Fitting an antibody to an Lrp family regulator from Paenochrobactrum

The site on this DNA-binding Lrp family transcriptional regulator posed a problem of mixed chemistry. Phenylalanines and an isoleucine lay among acidic and basic side chains, so an antibody Fv had to cover nonpolar surface without leaving nearby charges unpaired. All structures and effects on binding described here were inferred by computation, not observed.

Target sequence: MMKPVFLQLQCTPGKTYQVAEELFRREIASELYSTSGEFDLLIKIYIKEEDDIGKFINDNVLNIPDIVRSLTTLTFTAF

Starting design: VH: QVQLQQPGAELVMPGASVKLSCKASGYTFTSRMMHWVKQRPGEGLEWIGEIAPIFGLANDNQKFKGKATLTVDKSSSTAYMQLSSLTSEDSAVYYCARREPGYPGVTGLKYWGQGTSVTVSS VL: DIQMTQSPSSLSASLGGKVTITCKASQDISYQLAWYQHKPGKGPRLLIHYADTLEPGIPSRFSGSGSGRDYSFSISNLEPVDIATYYCLQYYGLSTFGAGTKLELK

The two are predicted to dock like this:
């Protein structure tokens, strides 16, 4: 079963588009947006419930250069 | 349904250039990377490169630098690969291919064109 | 560039048997490996993605496993339609195919 996980990324100043280009190349996100506020990018990823979410994100997102910090939001019930 | 349409064959002269097309339909062309793959008869598959249609940004296999140039035309939902300075080594079937978003998040190349058979006459 | 070493280059096997093909990456590719079947006159067919996830419509006698740098692909209960060349593809970095394994029938 697949559940959406949301990830907000803060990028090195001036590097947001480079991070976005690499995320696009990897094709791991179902949705990818630039955002205002404390974070620069918002991505939606579908991950299998049986998978290690932390390892998936670490291996597929957080190894991209110029990510300063990230915030992962798990979801439970869709209304 | 996702379709990638390629011409069936191209006959070209040594030393010339050819521009191969891949017309996409059934999805938003700018939403996914487009990939190109070479297959010579009796030899393995070689990944040539990829292009992000939304950015016009290509990433190529080092082996094909100077040989292959990837471009897109967003208005016609068409990807192009130009092969330059053709030799007999370039005679092959050339595929365009695309991934599908999936489980967990990324698939391999799932949708393939029928391939264009390029024959460099000698 | 990430290099893929695929072994063996060819296999002979009996109907109903089992074969195993391996691919070793030059670095950790974090499960980002796919397996393809390629028959003459046809385009490549995706069998497995993300190391072990079977594509819809692919028979369960096909399987994949592995992690890090080391990945395996197996076909059990071999059928005549399985005669083909098989390739791994890594897509962690810029994509790279293995050299291929030609499967032949004894």
């Amino acid at each position: 079963m697949m559940k959406p996980v949301f990830l907000q990324l803060q990028c090195t100043p001036g590097k947001t588009y480079q991070v976005a280009e690499e995320l696009f190349r990897r094709e791991i996100a179902s949705e990818l947006y630039s955002t205002s506020g404390e974070f620069d990018l918002l991505i939606k990823i579908y991950i299998k419930e049986e998978d290690d979410i932390g390892k998936f994100i670490n291996d597929n997102v957080l190894n991209i250069p110029d990510i300063v910090r990230s915030l992962t939001t798990l979801t439970f019930t869709a209304f | 349904q996702v379709q990638l349409q390629q011409p069936g064959a191209e006959l070209v002269m040594p030393g010339a250039s050819v521009k191969l097309s891949c017309k996409a339909s059934g999805y938003t062309f700018t939403s996914r990377m487009m990939h190109w793959v070479k297959q010579r008869p009796g030899e393995g598959l070689e990944w040539i490169g990829e292009i992000a249609p939304i950015f016009g940004l290509a990433n190529d296999n080092q082996k094909f630098k100077g040989k292959a140039t990837l471009t897109v035309d967003k208005s016609s939902s068409t990807a192009y690969m130009q092969l330059s300075s053709l030799t007999s080594e370039d005679s092959a079937v050339y595929y365009c291919a695309r991934r599908e978003p999936g489980y967990p998040g990324v698939t391999g190349l799932k949708y393939w064109g029928q391939g264009t058979s390029v024959t460099v006459s000698s | 560039d990430i290099q893929m070493t695929q072994s063996p280059s060819s296999l002979s096997a009996s109907l109903g048997g089992k074969v195993t093909i391996t691919c070793k990456a030059s670095q950790d590719i974090s499960y980002q490996l796919a397996w393809y079947q390629h028959k003459p006159g046809k385009g490549p067919r995706l069998l497995i993605h993300y190391a072990d996830t079977l594509e819809p419509g692919i028979p369960s006698r096909f399987s994949g496993s592995g992690s890090g740098r080391d990945y395996s692909f197996s076909i059990s209960n071999l059928e005549p339609v399985d005669i083909a060349t098989y390739y791994c593809l890594q897509y962690y970095g810029l994509s790279t195919f293995g050299a291929g394994t030609k499967l032949e029938l004894k």

Numbering runs sequentially along each chain, not by an antibody convention. Initially, heavy CDR-H2 lay against target E21 and F24, while heavy E50 and R99 formed salt bridges with target R25 and E27, respectively. Each step modified the best design so far and was compared with it.

Step 1 combined heavy M33Y/F55Y with light S30H/Y91W. Heavy M33 had rested on target F24, R25 and E27, and heavy F55 on target E21 and F24. Light S30 had grazed target D59, while light Y91 had no stable contact. The variant was predicted to bind much more weakly and was dropped. No reliable pose emerged, leaving the cause unresolved.

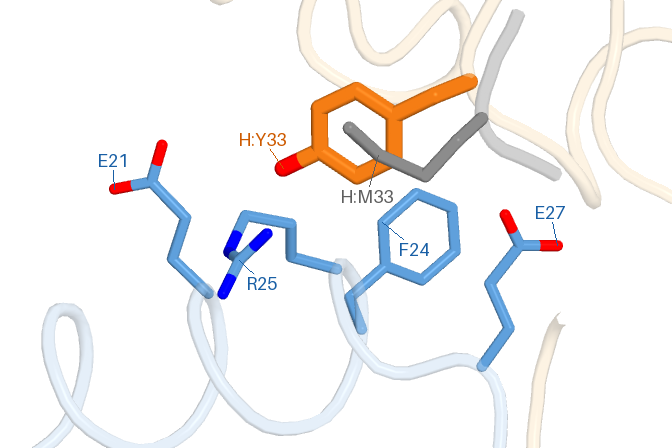
Heavy M33Y near target E21, F24, R25 and E27, with the old side chain gray, the new one orange and target residues blue. In every panel, a dashed line is a polar contact in that particular model; the discussion ignores those that don't recur across predictions.

Step 2 joined heavy I54P/F55Y/Y103H to light S30Y. Heavy I54 had touched target F24, heavy F55 target E21 and F24, heavy Y103 target M2, and light S30, faintly, target D59. Predicted binding was about the same, so none was kept. Heavy P54 and Y55 preserved their contacts, heavy H103 brushed target S30, and light Y30 leaned on target D59. Gains and losses may have balanced.

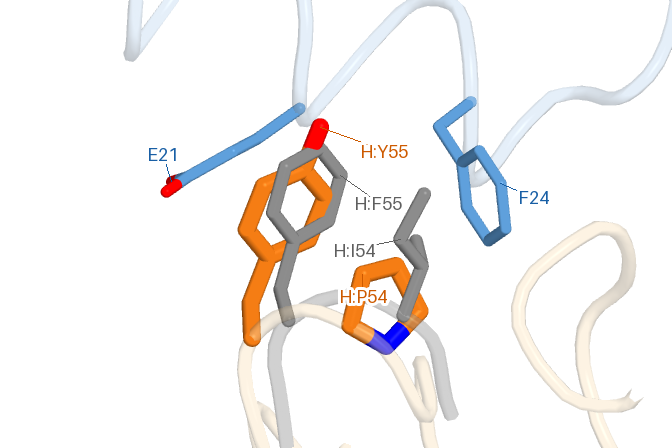
Heavy I54P/F55Y beside target E21 and F24.

In step 3, light S30T altered the CDR-L1 serine bordering target D59. The substitution was predicted to leave binding essentially unchanged and was set aside. Threonine made no lasting contact, suggesting that the original touch mattered little.

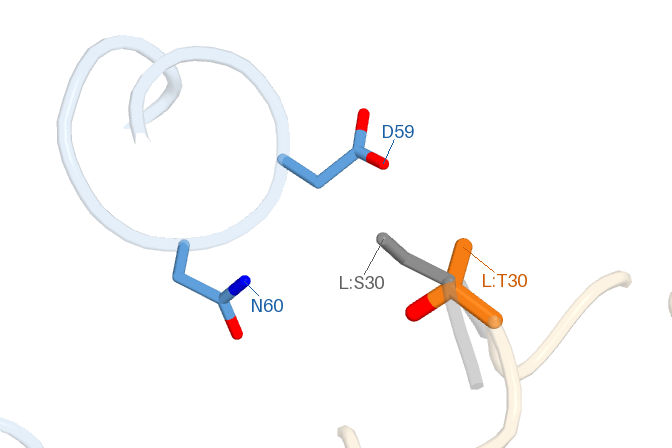
Light S30T near target D59 and N60.

Step 4, heavy V106G, removed a CDR-H3 side chain that had lain against target I28. The design was predicted to bind more tightly and became the best so far. Glycine only skimmed target E27, but heavy R99 gained a hydrogen bond to the target R26 backbone. The loop may have settled more comfortably without that particular side chain.

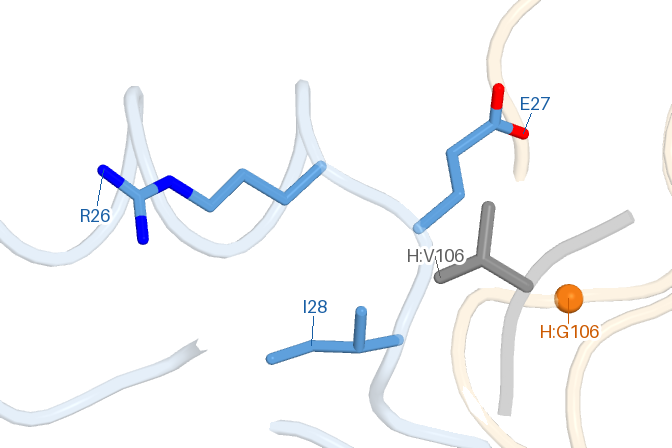
Heavy V106G with target R26, E27 and I28.

Step 5 made heavy R32T in CDR-H1, where arginine had hydrogen-bonded to the target S30 backbone. Predicted binding hardly moved, and arginine stayed. Threonine only brushed target F24 and E27, so the bond seemed dispensable here.

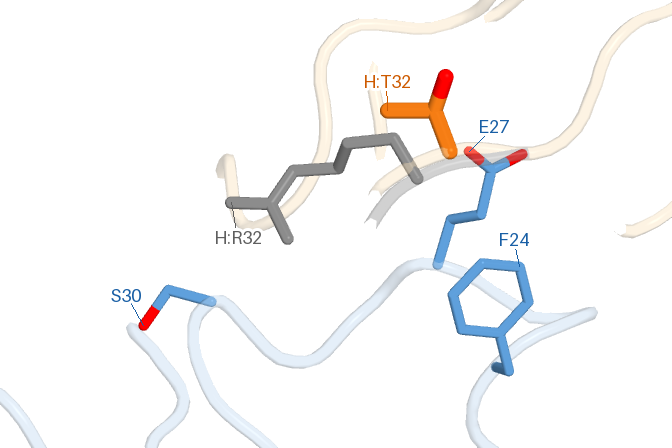
Heavy R32T near target F24, E27 and S30.

Step 6, heavy H35S, replaced a CDR-H1 histidine hydrogen-bonded to target E27. This was predicted to weaken binding greatly and was discarded. The complex could not be modelled with confidence, but serine was plausibly too short to reach the carboxylate, which is costly to bury without partners.

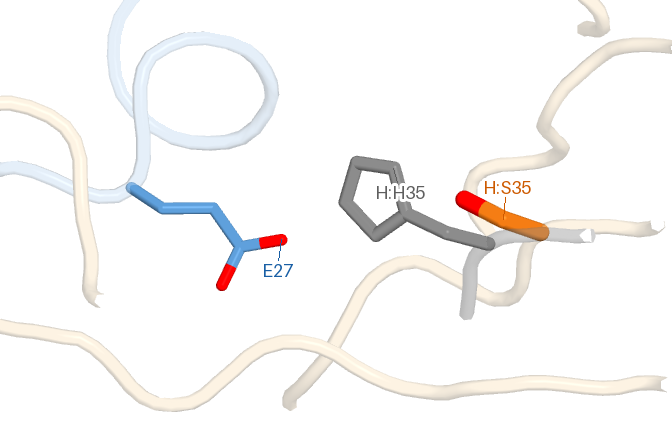
Heavy H35S and target E27.

In step 7, heavy M33F changed the methionine nestled against target F24, R25 and E27. The design was predicted to bind far more weakly, so methionine remained. Phenylalanine kept target F24 and R25 but lost E27, and the bond from heavy H35 disappeared despite new CDR-H3 contacts. A rigid ring probably fitted less well than a flexible chain, which might also explain step 1.

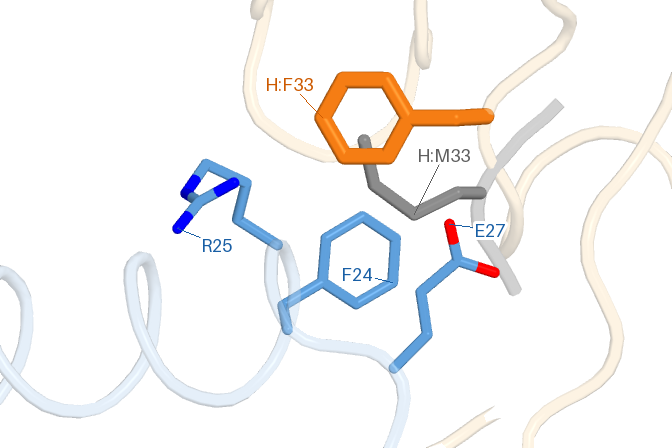
Heavy M33F against target F24, R25 and E27.

Step 8, light Y92F, removed the hydroxyl from a CDR-L3 tyrosine loosely touching target R25, D59, N60 and N63. Binding was predicted to be similar, and tyrosine was retained. Phenylalanine still grazed all but target N63, so the hydroxyl apparently contributed little at this stage.

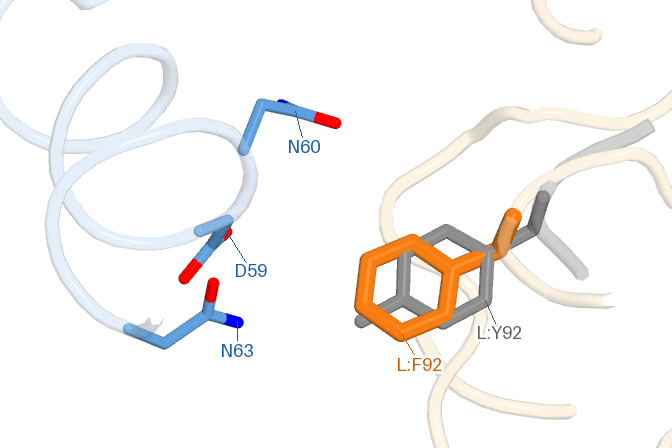
Light Y92F near target D59, N60 and N63.

Step 9, heavy E100D, shortened a CDR-H3 residue with no persistent target contact. It made no clear difference to predicted binding and was not kept. Aspartate preserved the charge and likewise stayed out of the interface.

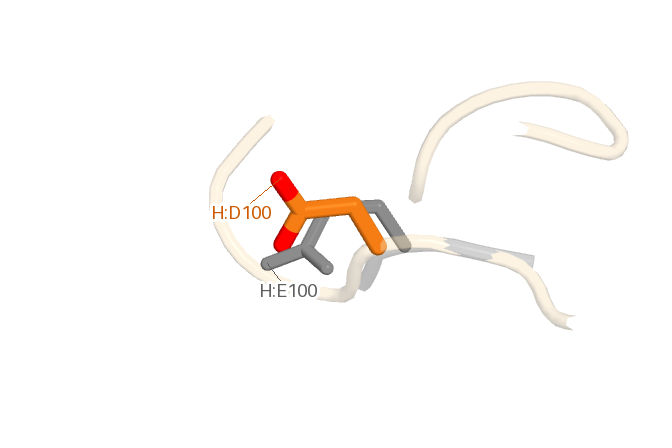
Heavy E100D, with no target residue close enough to draw.

In step 10, heavy Y103K replaced the CDR-H3 ring resting on target M2. The substitution was predicted to strengthen binding and was carried forward. Lysine barely reached target Y46, while light Y50 gained contact with target D51. The benefit may have come indirectly, through a shift in how the loops sat.

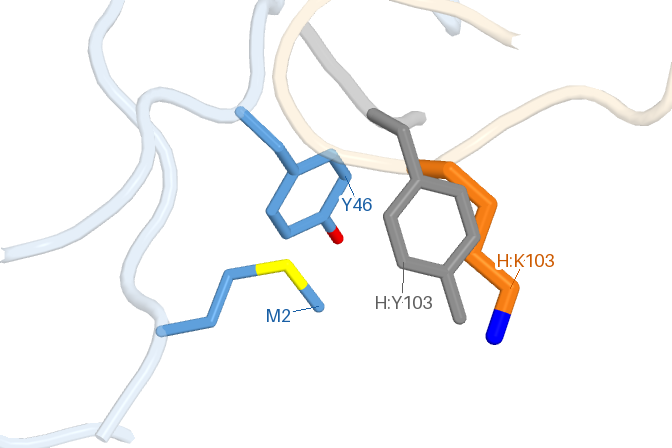
Heavy Y103K near target M2 and Y46.

Step 11 combined heavy S31L/H35N/L57Y/P104L. Heavy S31 had skimmed target F24, heavy H35 had bonded to target E27, heavy L57 had touched target E21, and heavy P104 had covered target M2, Y46, I47 and K48. The variant was predicted to bind much more weakly and was dropped. Heavy L31, Y57 and L104 kept most of those contacts, but heavy N35 lost target E27 and several other hydrogen bonds vanished. Step 6 made the histidine a suspect, without isolating it here.

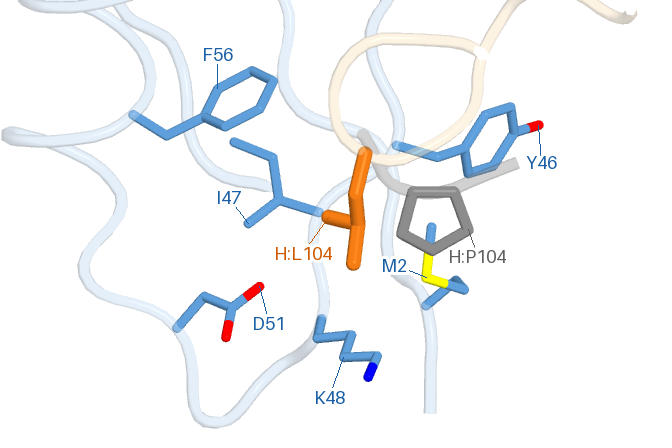
Heavy P104L with target M2, Y46, I47, K48, D51 and F56.

Step 12 paired heavy S31F/R32N with light S30H/Y50R. The serines had been marginal contacts, heavy R32 had bonded to the target S30 backbone, and light Y50 had lain against target K48, D51 and F56. Together they were predicted to weaken binding sharply, and none was kept. Heavy F31 and N32 barely met the target, and both light residues disengaged. Losing the tyrosine's packing and placing a positive charge near target K48 may have contributed.

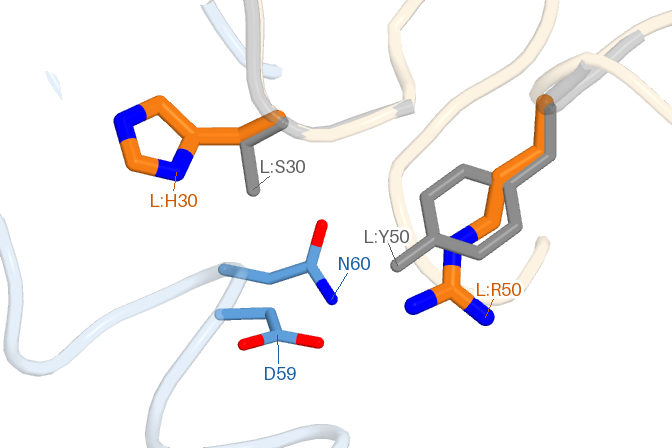
Light S30H/Y50R with target D59 and N60, the old binder overlaid on the new pose.

Step 13 brought together heavy R32Y/G105R and light T53V/Y92F. Each original residue had made hydrogen bonds: heavy R32 to target S30, heavy G105 backbone-to-backbone with target Y46, light T53 to target K48, and light Y92 now to target D59 and N63. The design was predicted to bind far more weakly and was discarded. Heavy R105 reached target I28 and F56, but all those bonds were gone, probably a cumulative cost.

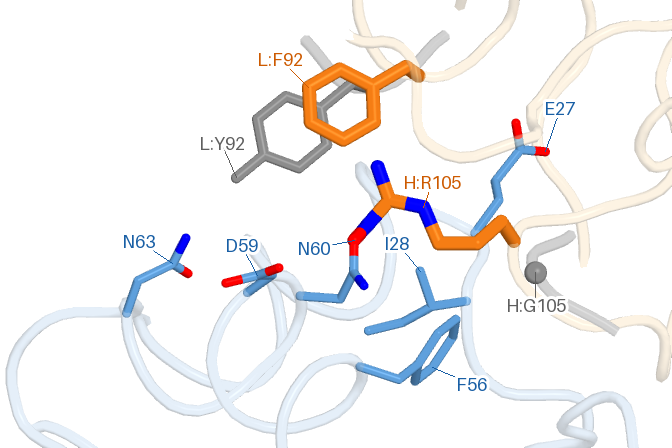
Heavy G105R and light Y92F with target E27, I28, F56, D59, N60 and N63.

Step 14, heavy G106L, enlarged the glycine skimming target E27. This was predicted to weaken binding, so glycine stayed. Leucine found no stable contact, and heavy P104 slipped off target I47 and K48. Its shape apparently did not suit the loop as it then stood.

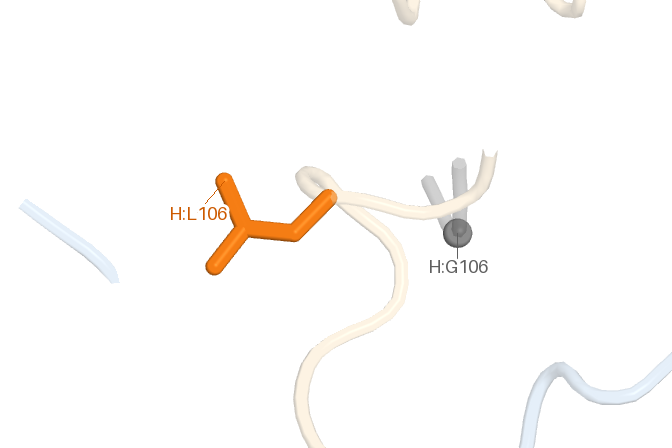
Heavy G106L, with the old binder overlaid on the new pose and no target residue close enough to draw.

In step 15, heavy P104E replaced the proline covering target M2, Y46, I47 and K48. The variant was predicted to bind more weakly and was set aside. Glutamate held none of those contacts, and the backbone bond from heavy G105 to target Y46 broke. Too little seemed to compensate for the lost packing.

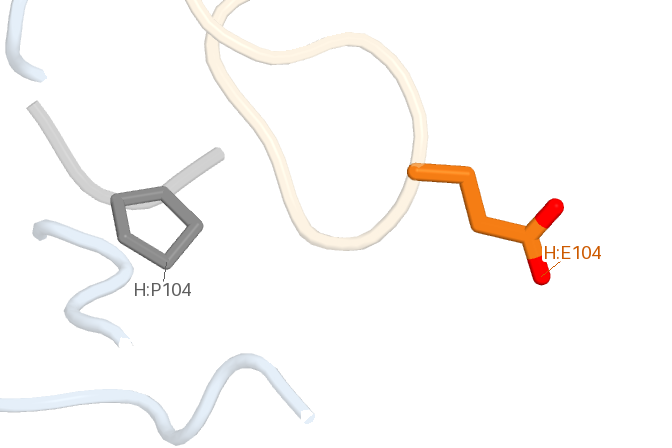
Heavy P104E, with the old binder overlaid on the new pose and no target residue near enough to show.

Step 16 combined heavy P101N/P104E/G106I with light S30A. Heavy P101 had lacked stable contacts, heavy P104 had covered target M2 and Y46 through K48, heavy G106 had grazed target E27, and light S30 had grazed target D59 and N60. The design was predicted to bind more tightly and became the best so far. Heavy I106 settled on target I28, F56 and N60, and heavy K103 on target Y46, while the other substituted residues made little or no contact. New nonpolar packing in a rearranged loop may have outweighed losing heavy P104, though no single substitution could be credited.

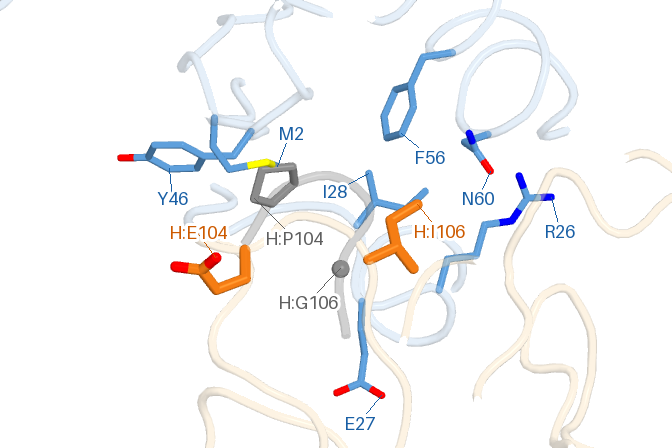
Heavy P104E/G106I with target M2, R26, E27, I28, Y46, F56 and N60.

Step 17, heavy N59E, put a negative charge on a CDR-H2 residue just touching target R25. Predicted binding was about unchanged, and asparagine stayed. Glutamate remained peripheral and formed no salt bridge, perhaps because heavy E50 already paired with that arginine.

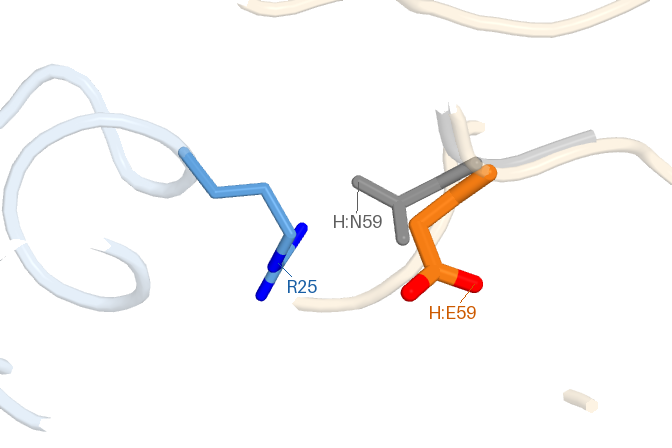
Heavy N59E near target R25.

The best design overall came from step 16 and carried heavy P101N/Y103K/P104E/V106I and light S30A relative to the start. It was predicted to bind far more tightly than the starting design, with a confidently modelled interface.

Final design: VH: QVQLQQPGAELVMPGASVKLSCKASGYTFTSRMMHWVKQRPGEGLEWIGEIAPIFGLANDNQKFKGKATLTVDKSSSTAYMQLSSLTSEDSAVYYCARRENGKEGITGLKYWGQGTSVTVSS VL: DIQMTQSPSSLSASLGGKVTITCKASQDIAYQLAWYQHKPGKGPRLLIHYADTLEPGIPSRFSGSGSGRDYSFSISNLEPVDIATYYCLQYYGLSTFGAGTKLELK

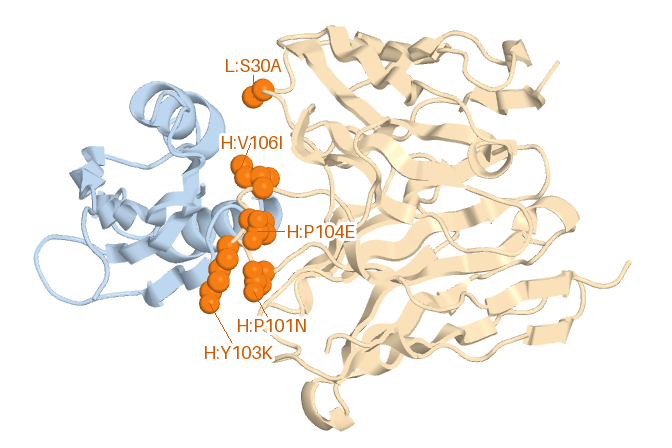
The final complex, with the target pale blue, the binder pale orange and side chains differing from the start as orange spheres.

The predictions favored a polar core with close packing around it. Target E27 was served by histidine at heavy 35 and arginine at heavy 99, and target R25 by glutamate at heavy 50. Flexible methionine at heavy 33 spanned this core, while nonpolar heavy A52, I54 and F55 covered target F24. Light Y50 supplied an aromatic face for target F56, and polar light Q32, D52, T53 and Y92 met target K48, N60 and N63, although most of these were never tested alone.

In CDR-H3, the predictions favored lysine at heavy 103 and, alongside heavy N101 and E104, isoleucine at heavy 106 reaching target I28 and F56. They argued against rings at heavy 33, shortening heavy H35, removing several hydrogen bonds at once, and making heavy G106L or P104E alone. For this target, that loop was best judged as a whole.